A protein surface that mixes hydrophobic, polar and charged groups poses a problem of balance: a binder must displace water from it without leaving the buried polar groups unpartnered. The site considered here, a set of strands and adjoining loops on elongation factor 1-beta from Thermoprotei, was of this kind, and the binder was a nanobody.

The target sequence was: MVAMGRVVAIVRVLPEDVETPPERIIDAIKRSLPPETYEVLKTRVEPVAFGINAVYVWIAMPEDIEGGTSDLERRLTEAPGVSQIDVVSVSRLIE

The starting nanobody was: QLQLVESGGGLVQPGGSLRLSCEASGFTSSIDISGWYRQAPGKQRELVAYIFSSGNTNYADSVKGRFTISRDNAKNTVYLQMNSLRPEDTAIYYCAKLSGFGRLEDNLYWGKGTPVTVSS

Predicted structure:
């Protein structure tokens, strides 16, 4: 039996408000993602403009998931404190 | 293509008012953080105000209570209402927009600037 592989989606997340600390956004994201499907591997906070910090999140997910990143994007956009997300890249996870 | 065009600058006496406009064209992003920076002669460019797509606003301490940022999505335009102007508000005012598309470094766009002079 051949196990299906995973991919890593790198997602950029912009906050709704400069006063929302990145750690709170990261916690909200983790609570918004079913752990049976999505695994947060890594996060990074980067300043962008206007004193705002973007959060980059590396998320492992099944390669063959129906709809690709659509469900992930919906869940991230609905997470508390998130204004916008952008999928930066999707690449195969070397495990 | 992607352009930000500022207007509304000029010469005004202290205590006067001006309304700056920034019209955006060619942007397709659903994310939209728009703002204003200014640069006085011999100084670094500094943040004045910004507005999230949600409508939340932020202001530099030096302009709080005097300046109001707003937007009209139907016109793809962001405004800066500047009241109670002071000589220290003299600067070139730049519109800036953070789009949600592409790489982070490629997402910040600037206008060409509109000069504001506050002098008696």
């Amino acid at each position: 039996m051949v196990a299906m592989g995973r991919v890593v989606a790198i997602v950029r997340v912009l906050p709704e408000d400069v006063e929302t600390p990145p750690e709170r956004i990261i916690d909200a994201i983790k609570r918004s993602l079913p752990p049976e499907t999505y695994e947060v591997l890594k996060t990074r906070v980067e300043p962008v403009a206007f004193g705002i910090n973007a959060v980059y999140v590396w998320i492992a997910m099944p390669e063959d998931i129906e709809g690709g990143t659509s469900d992930l994007e919906r869940r991230l956009t609905e997470a508390p404190g998130v204004s916008q997300i952008d999928v930066v890249s999707v690449s195969r996870l070397i495990e | 293509q992607l352009q930000l065009v500022e207007s509304g600058g000029g010469l005004v006496q202290p205590g006067g008012s001006l309304r700056l406009s920034c019209e955006a064209s060619g942007f397709t992003s659903s994310i939209d953080i728009s703002g204003w920076y200014r640069q006085a002669p011999g100084k670094q460019r500094e943040l004045v105000a910004y507005i999230f797509s949600s409508g939340n606003t932020n202001y530099a301490d030096s302009v709080k209570g005097r300046f109001t940022i707003s937007r009209d999505n139907a016109k793809n335009t962001v405004y800066l209402q500047m009241n109670s102007l002071r000589p220290e508000d003299t600067a070139i005012y730049y519109c800036a927009k953070l789009s949600g598309f592409g790489r982070l470094e490629d997402n910040l766009y600037w206008g060409k600037g509109t000069p504001v002079t506050v002098s008696s």

All structures and effects on binding were computed, not measured. Residues were numbered sequentially along each chain, without an antibody numbering scheme. A script chose the replacements and applied them to the best design so far, called the template.

The first design replaced R with S at position 103 and D with L at position 106, both in CDR3, and predicted affinity increased relative to the starting nanobody. The original could not be placed reliably on the target. Now the backbone of S103 hydrogen-bonded to target R12, while L106 lay against target R12 and V48. Leucine plausibly suited the valine and the aliphatic stem of the arginine, although the replacements were not separated. This design became the template.

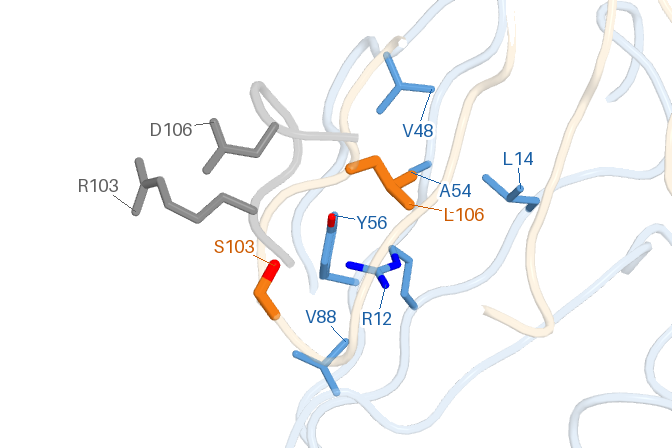
Positions 103 (R to S) and 106 (D to L) near target R12 and V48, with the old binder overlaid on the new pose; old side chains are gray, new ones orange and target residues blue. The close-ups each come from a single predicted structure, whose polar contacts are dashed; the text counts only contacts that most of the models share.

With S to G at position 103 and L to D at position 104, affinity was estimated to be close to that of the template. Binder L104 had rested on target I10, Y56 and V88, with a backbone hydrogen bond to Y56. The D104 backbone bonded instead to target R12, which G103 now only grazed. The exchange may have offset the lost packing. The template was retained.

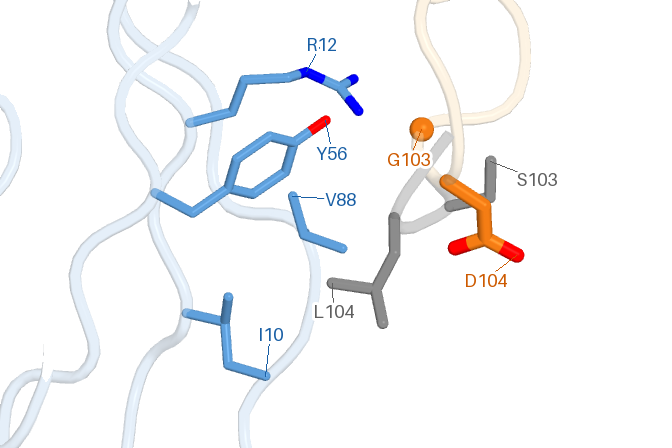
Positions 103 (S to G) and 104 (L to D) near target I10, R12, Y56 and V88.

Predicted binding remained comparable after L to D at both positions 104 and 108, and the template stood. D104 bonded through its backbone to target R12 and touched target V88, while D108 gave up the leucine's packing against target A49 and F50. CDR2 contacts also rearranged, but did not explain why losing two leucines cost so little.

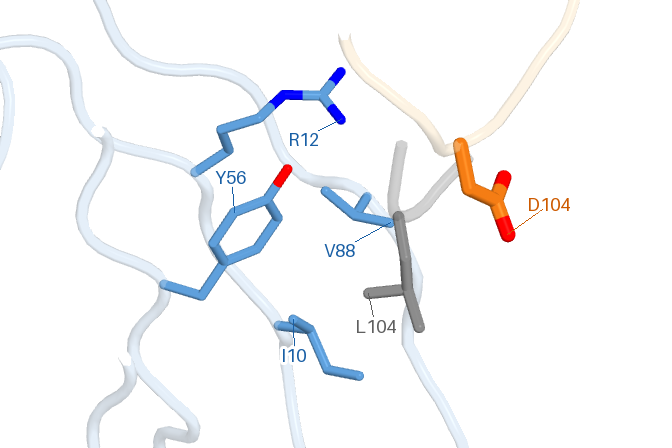
Position 104 (L to D) near target I10, R12, Y56 and V88.

The next design combined I to L at position 33 in CDR1, S to R at position 103 and L to N at position 106; its computed affinity matched the template's, and it was not adopted. L33 added target L14 to the existing contacts with target F50 and I52. R103 lost the bond to target R12, but N106 stayed against target V48 and bonded to its backbone, so gains and losses may have cancelled.

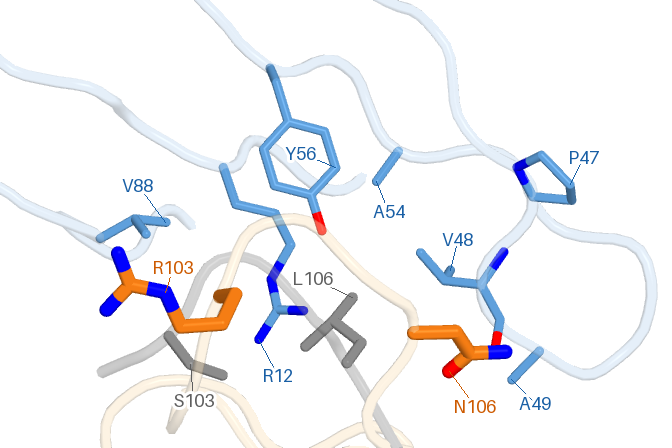
Positions 103 (S to R) and 106 (L to N) near target R12, V48 and V88.

For T to A at position 57 in CDR2 with S to R at position 103, estimated affinity was again near that of the template, which was kept. Neither residue at 57 engaged the target steadily. R103 preserved the bond to target R12, presumably because a backbone interaction could accommodate either side chain.

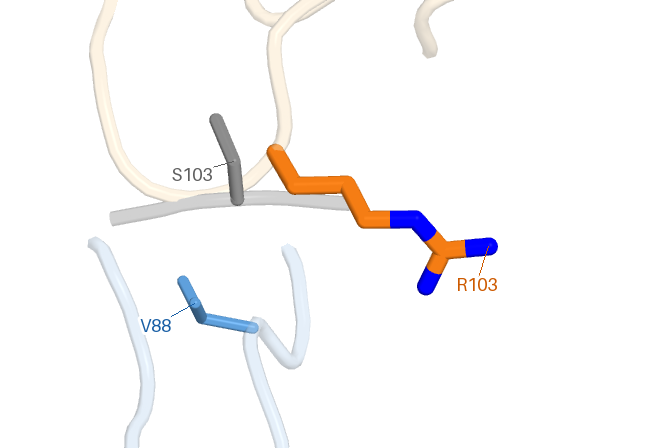
Position 103 (S to R) near target V88.

Modelled binding improved after I to V at position 33, S to L at position 53 and F to S at position 101. V33 kept its hold on target F50 and I52, and L53, in CDR2, traded a hydrogen bond to target Q84 for packing against it. S101 removed a CDR3 ring that had scarcely reached the target. Binder S29 and S30 also gained bonds to target D86 and the I85 backbone, respectively. No single replacement could be credited, and all three entered the template.

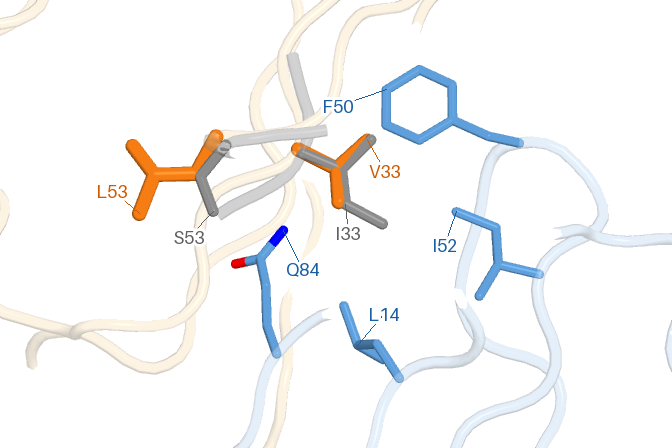
Positions 33 (I to V) and 53 (S to L) near target F50, I52 and Q84.

A design carrying G to I at position 100 and S to I at position 103 decreased in predicted affinity and was discarded. I100 pressed against target R12 and D86, where glycine had only brushed R12, and I103 made no lasting contact. The bonds from binder S29 and S30 disappeared, suggesting that added bulk in CDR3 disturbed CDR1.

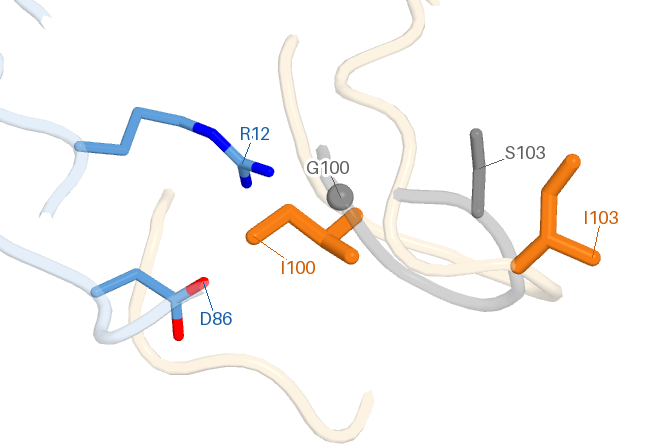
Positions 100 (G to I) and 103 (S to I) near target R12 and D86.

With F to D at position 52 and S to N at position 54, both in CDR2, affinity was estimated to be higher than the template's. Binder F52 had leaned on target I52, and S54 had lacked a steady partner. Now D52, N54 and the unchanged binder N56 all hydrogen-bonded to target S83, with N54 also reaching its backbone. Framework Y37 gained a bond to the backbone of target F50. This polar network apparently outweighed the loss of the bonds from binder S29 and S30, and both replacements were carried forward.

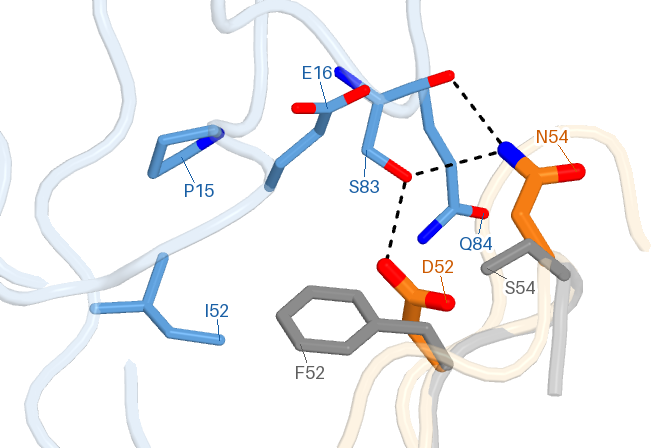
Positions 52 (F to D) and 54 (S to N) near target I52 and S83.

Predicted binding improved after E to P at position 105 and N to K at position 107, giving a new template. Neither position made much contact before or after. Nearby, however, the backbone of binder G102 gained bonds to target R12 and D86, and binder S103 paired backbone to backbone with target V88. Proline restricts backbone rotation and may have helped to shape CDR3, although its effect was not separated from the lysine's.

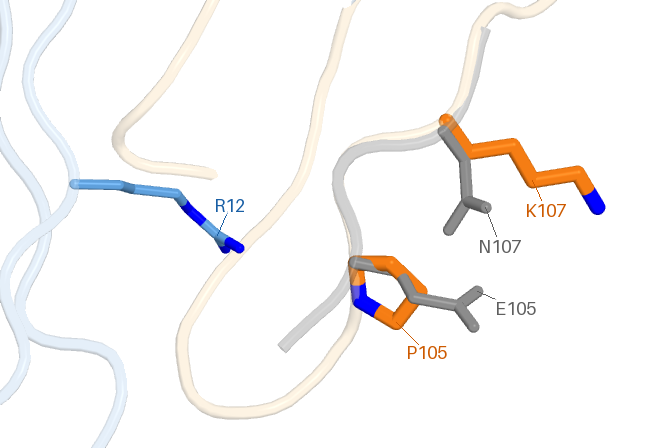
Positions 105 (E to P) and 107 (N to K), shown with target R12.

On this template, S to R at position 103 with L to N at position 106 sharply decreased predicted affinity. No reliable pose remained, whereas S103 had bonded to target V88 and L106 had covered target R12 and V48. The same pair had been tolerated earlier alongside a replacement at 33, which suggested that the loop had since become more demanding. The pair was rejected.

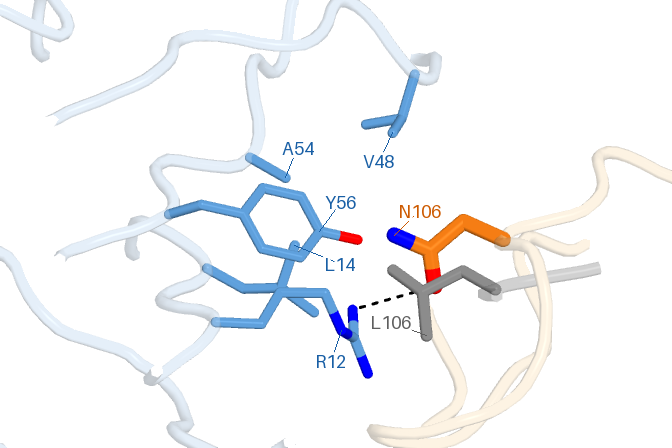
Position 106 (L to N), shown with target R12 and V48.

For S to G at position 30, D to N at position 52 and L to F at position 108, estimated affinity was lower than that of the template, which stayed. Position 30 remained peripheral, and F108 covered target A49 and F50 as leucine had. The clearest change was that binder positions 52, 54 and 56 all lost their bonds to target S83. The network may have needed the carboxylate, a stronger hydrogen-bond acceptor than the similarly sized amide.

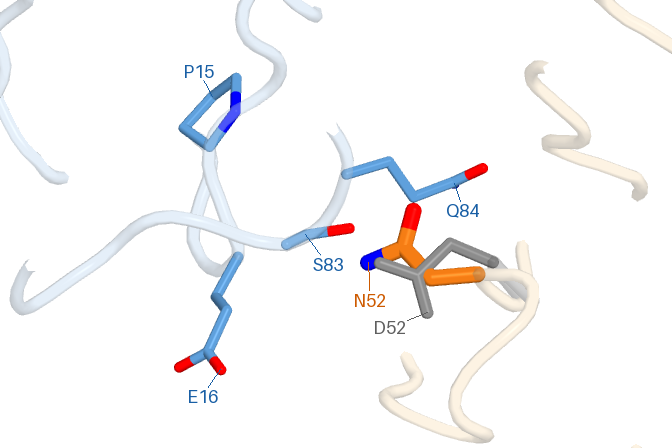
Position 52 (D to N) near target P15, E16, S83 and Q84.

Computed binding deteriorated greatly after N to R at position 56 and G to V at position 100. R56 exchanged contacts with target E16 and S83 for a salt bridge to target E19, and V100 reached target L14. The pose shifted, however, pulling binder I31 from target I85 and D86 and breaking the backbone bond from binder D32 to target Q84. The new contacts evidently did not compensate, and neither replacement was kept.

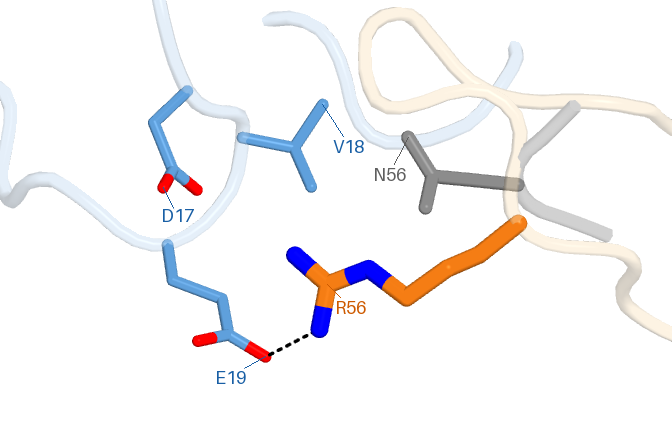
Position 56 (N to R) near target D17, V18 and E19, with the old binder overlaid on the new pose.

The design with I to L at position 31 and G to M at position 100 fell far below the template in predicted affinity and was set aside. I31 had nestled among target L14, Q84, I85 and D86, whereas L31 found no steady partner. In a shifted pose, M100 lay against target L14 and I52. A side chain at 100 may have competed with CDR1 for space, although leucine's different branching could also have mattered.

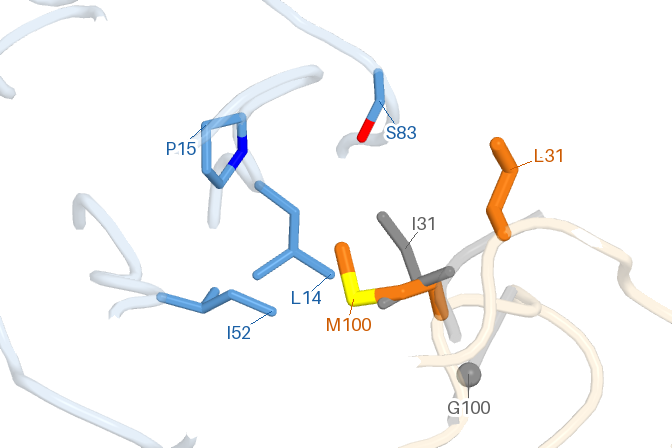
Positions 31 (I to L) and 100 (G to M) near target L14 and I52, with the old binder overlaid on the new pose.

With G to Q at position 100, P to Q at position 105 and L to K at position 106, affinity was estimated to be much lower, so the template was unchanged. The variant could not be positioned with confidence. Lysine would have brought a positive charge to where leucine had met target R12 and V48, and losing both glycine and proline could have reshaped the loop. These possibilities could not be distinguished.

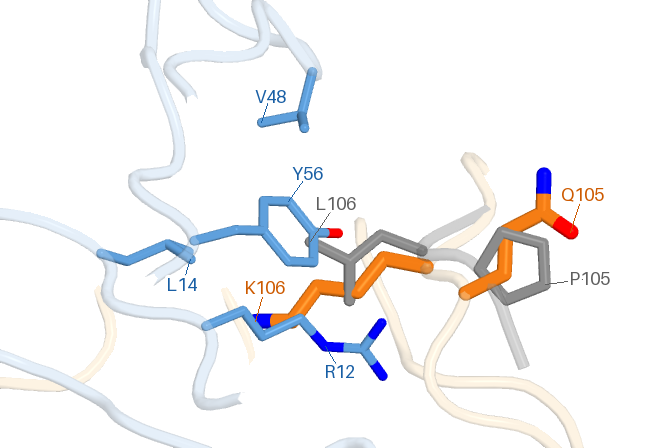
Positions 105 (P to Q) and 106 (L to K) near target R12 and V48, with the variant overlaid on the template's pose.

Modelled binding deteriorated markedly after S to T at position 30 and N to M at position 54, and the design was dropped. T30 stayed at the margin. Methionine, lacking asparagine's amide, lost the bonds to target S83 and only skimmed target E16, making it the likelier cause. Binder S103 also lost its pairing with target V88.

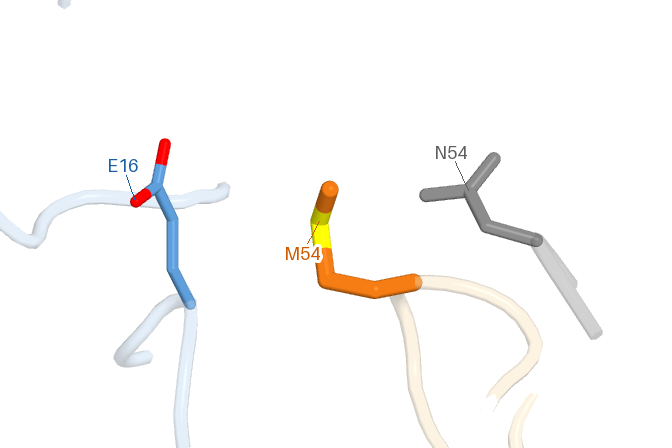
Position 54 (N to M) near target E16, with the old binder overlaid on the new pose.

Another design restored two starting residues, V to I at position 33 and D to F at position 52; predicted affinity decreased steeply, and the template was retained. I33 added contact with target L14, and F52 spread over target E16, D17 and I52. Yet binder positions 52 and 54 no longer bonded to target S83, nor binder Y37 to target F50. Extra packing seemed a poor substitute for these hydrogen bonds.

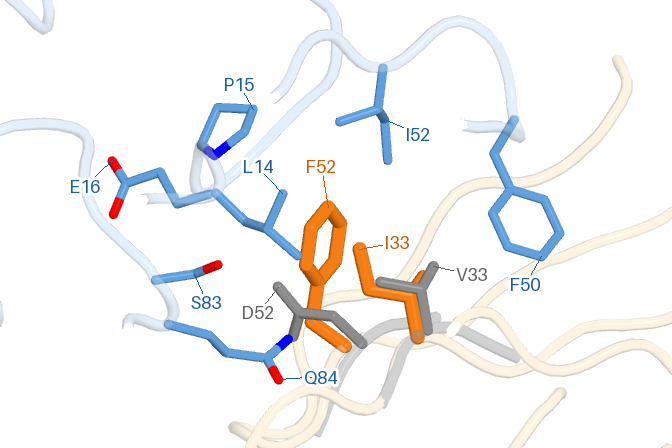
Positions 33 (V to I) and 52 (D to F) near target L14, E16, I52 and S83.

For D to Y at position 52, A to G at position 96 and L to Y at position 98, estimated affinity was far lower than the template's. Y52 bonded to the backbone of target P15, but the bonds from binder positions 52 and 54 to target S83 were lost. In CDR3, G96 and Y98 both gave up packing against target F50. Polar and hydrophobic losses probably both contributed, and no replacement was adopted.

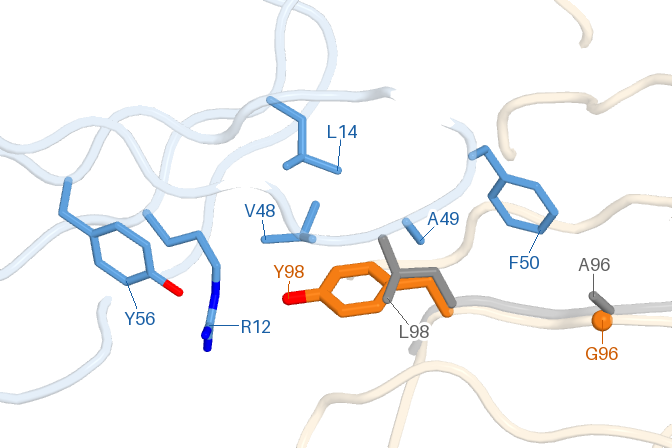
Positions 96 (A to G) and 98 (L to Y) near target V48, A49 and F50.

Predicted binding deteriorated after S to F at position 30 and G to E at position 102, leaving the template in place. F30 remained marginal despite its size. E102 lost glycine's backbone bonds to target R12 and D86, although binder S101 picked up a bond to target R12. Glutamate may have disfavored the loop conformation or been repelled by target D86.

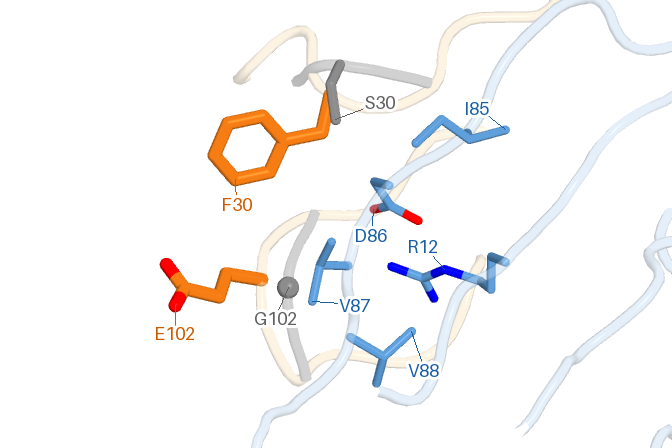
Positions 30 (S to F) and 102 (G to E) near target R12, D86 and V88.

A design with V to T at position 33, S to T at position 101 and L to F at position 108 showed a large decrease in computed affinity and was not kept. T33 gained a bond to target Q84 but lost contact with target I52, and binder S103 no longer paired with target V88. T101 and F108 retained their predecessors' contacts. A hydroxyl at 33 may have suited its hydrophobic surroundings poorly, but the contacts did not fully explain so large a loss.

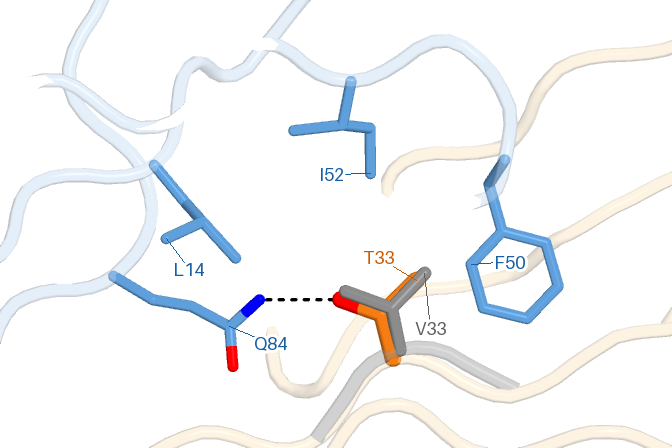
Position 33 (V to T) near target F50, I52 and Q84.

The best design overall was the template that emerged with P105 and K107, and it was predicted to bind far better than the starting nanobody. It also carried V33, D52, L53, N54, S101, S103 and L106.

Its sequence was: QLQLVESGGGLVQPGGSLRLSCEASGFTSSIDVSGWYRQAPGKQRELVAYIDLNGNTNYADSVKGRFTISRDNAKNTVYLQMNSLRPEDTAIYYCAKLSGSGSLPLKLYWGKGTPVTVSS

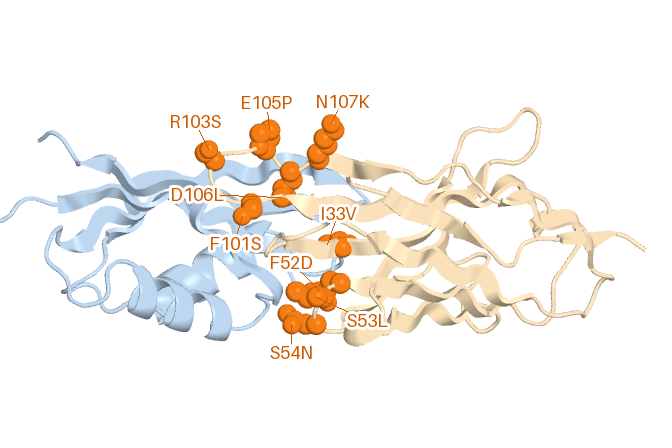
The final complex, with the target pale blue, the binder pale orange and side chains differing from the start as orange spheres.

Taken together, the predictions favored a hydrophobic enclosure around target V48, A49, F50 and I52. The binder supplied it with aliphatic V33, A96, L98, L106 and L108, together with Y50 and framework Y37 and L47, while its I31 and the D32 backbone held CDR1 against the strand containing target Q84. At target S83 they favored short polar side chains, namely binder D52, N54 and N56. Around target R12, D86 and V88 they favored backbone hydrogen bonds from binder positions 102 to 104, in a loop with glycine at 100 and 102 and proline at 105.

The predictions disfavored designs that added a side chain at binder position 100 or 102, placed bulky residues in the CDR2 network, or made 33 or 106 polar once the interface had developed. Because replacements always came in groups, these preferences remained inferences, but a new salt bridge or extra packing repeatedly failed to raise predicted affinity when it came at the cost of the hydrogen bonds to target S83.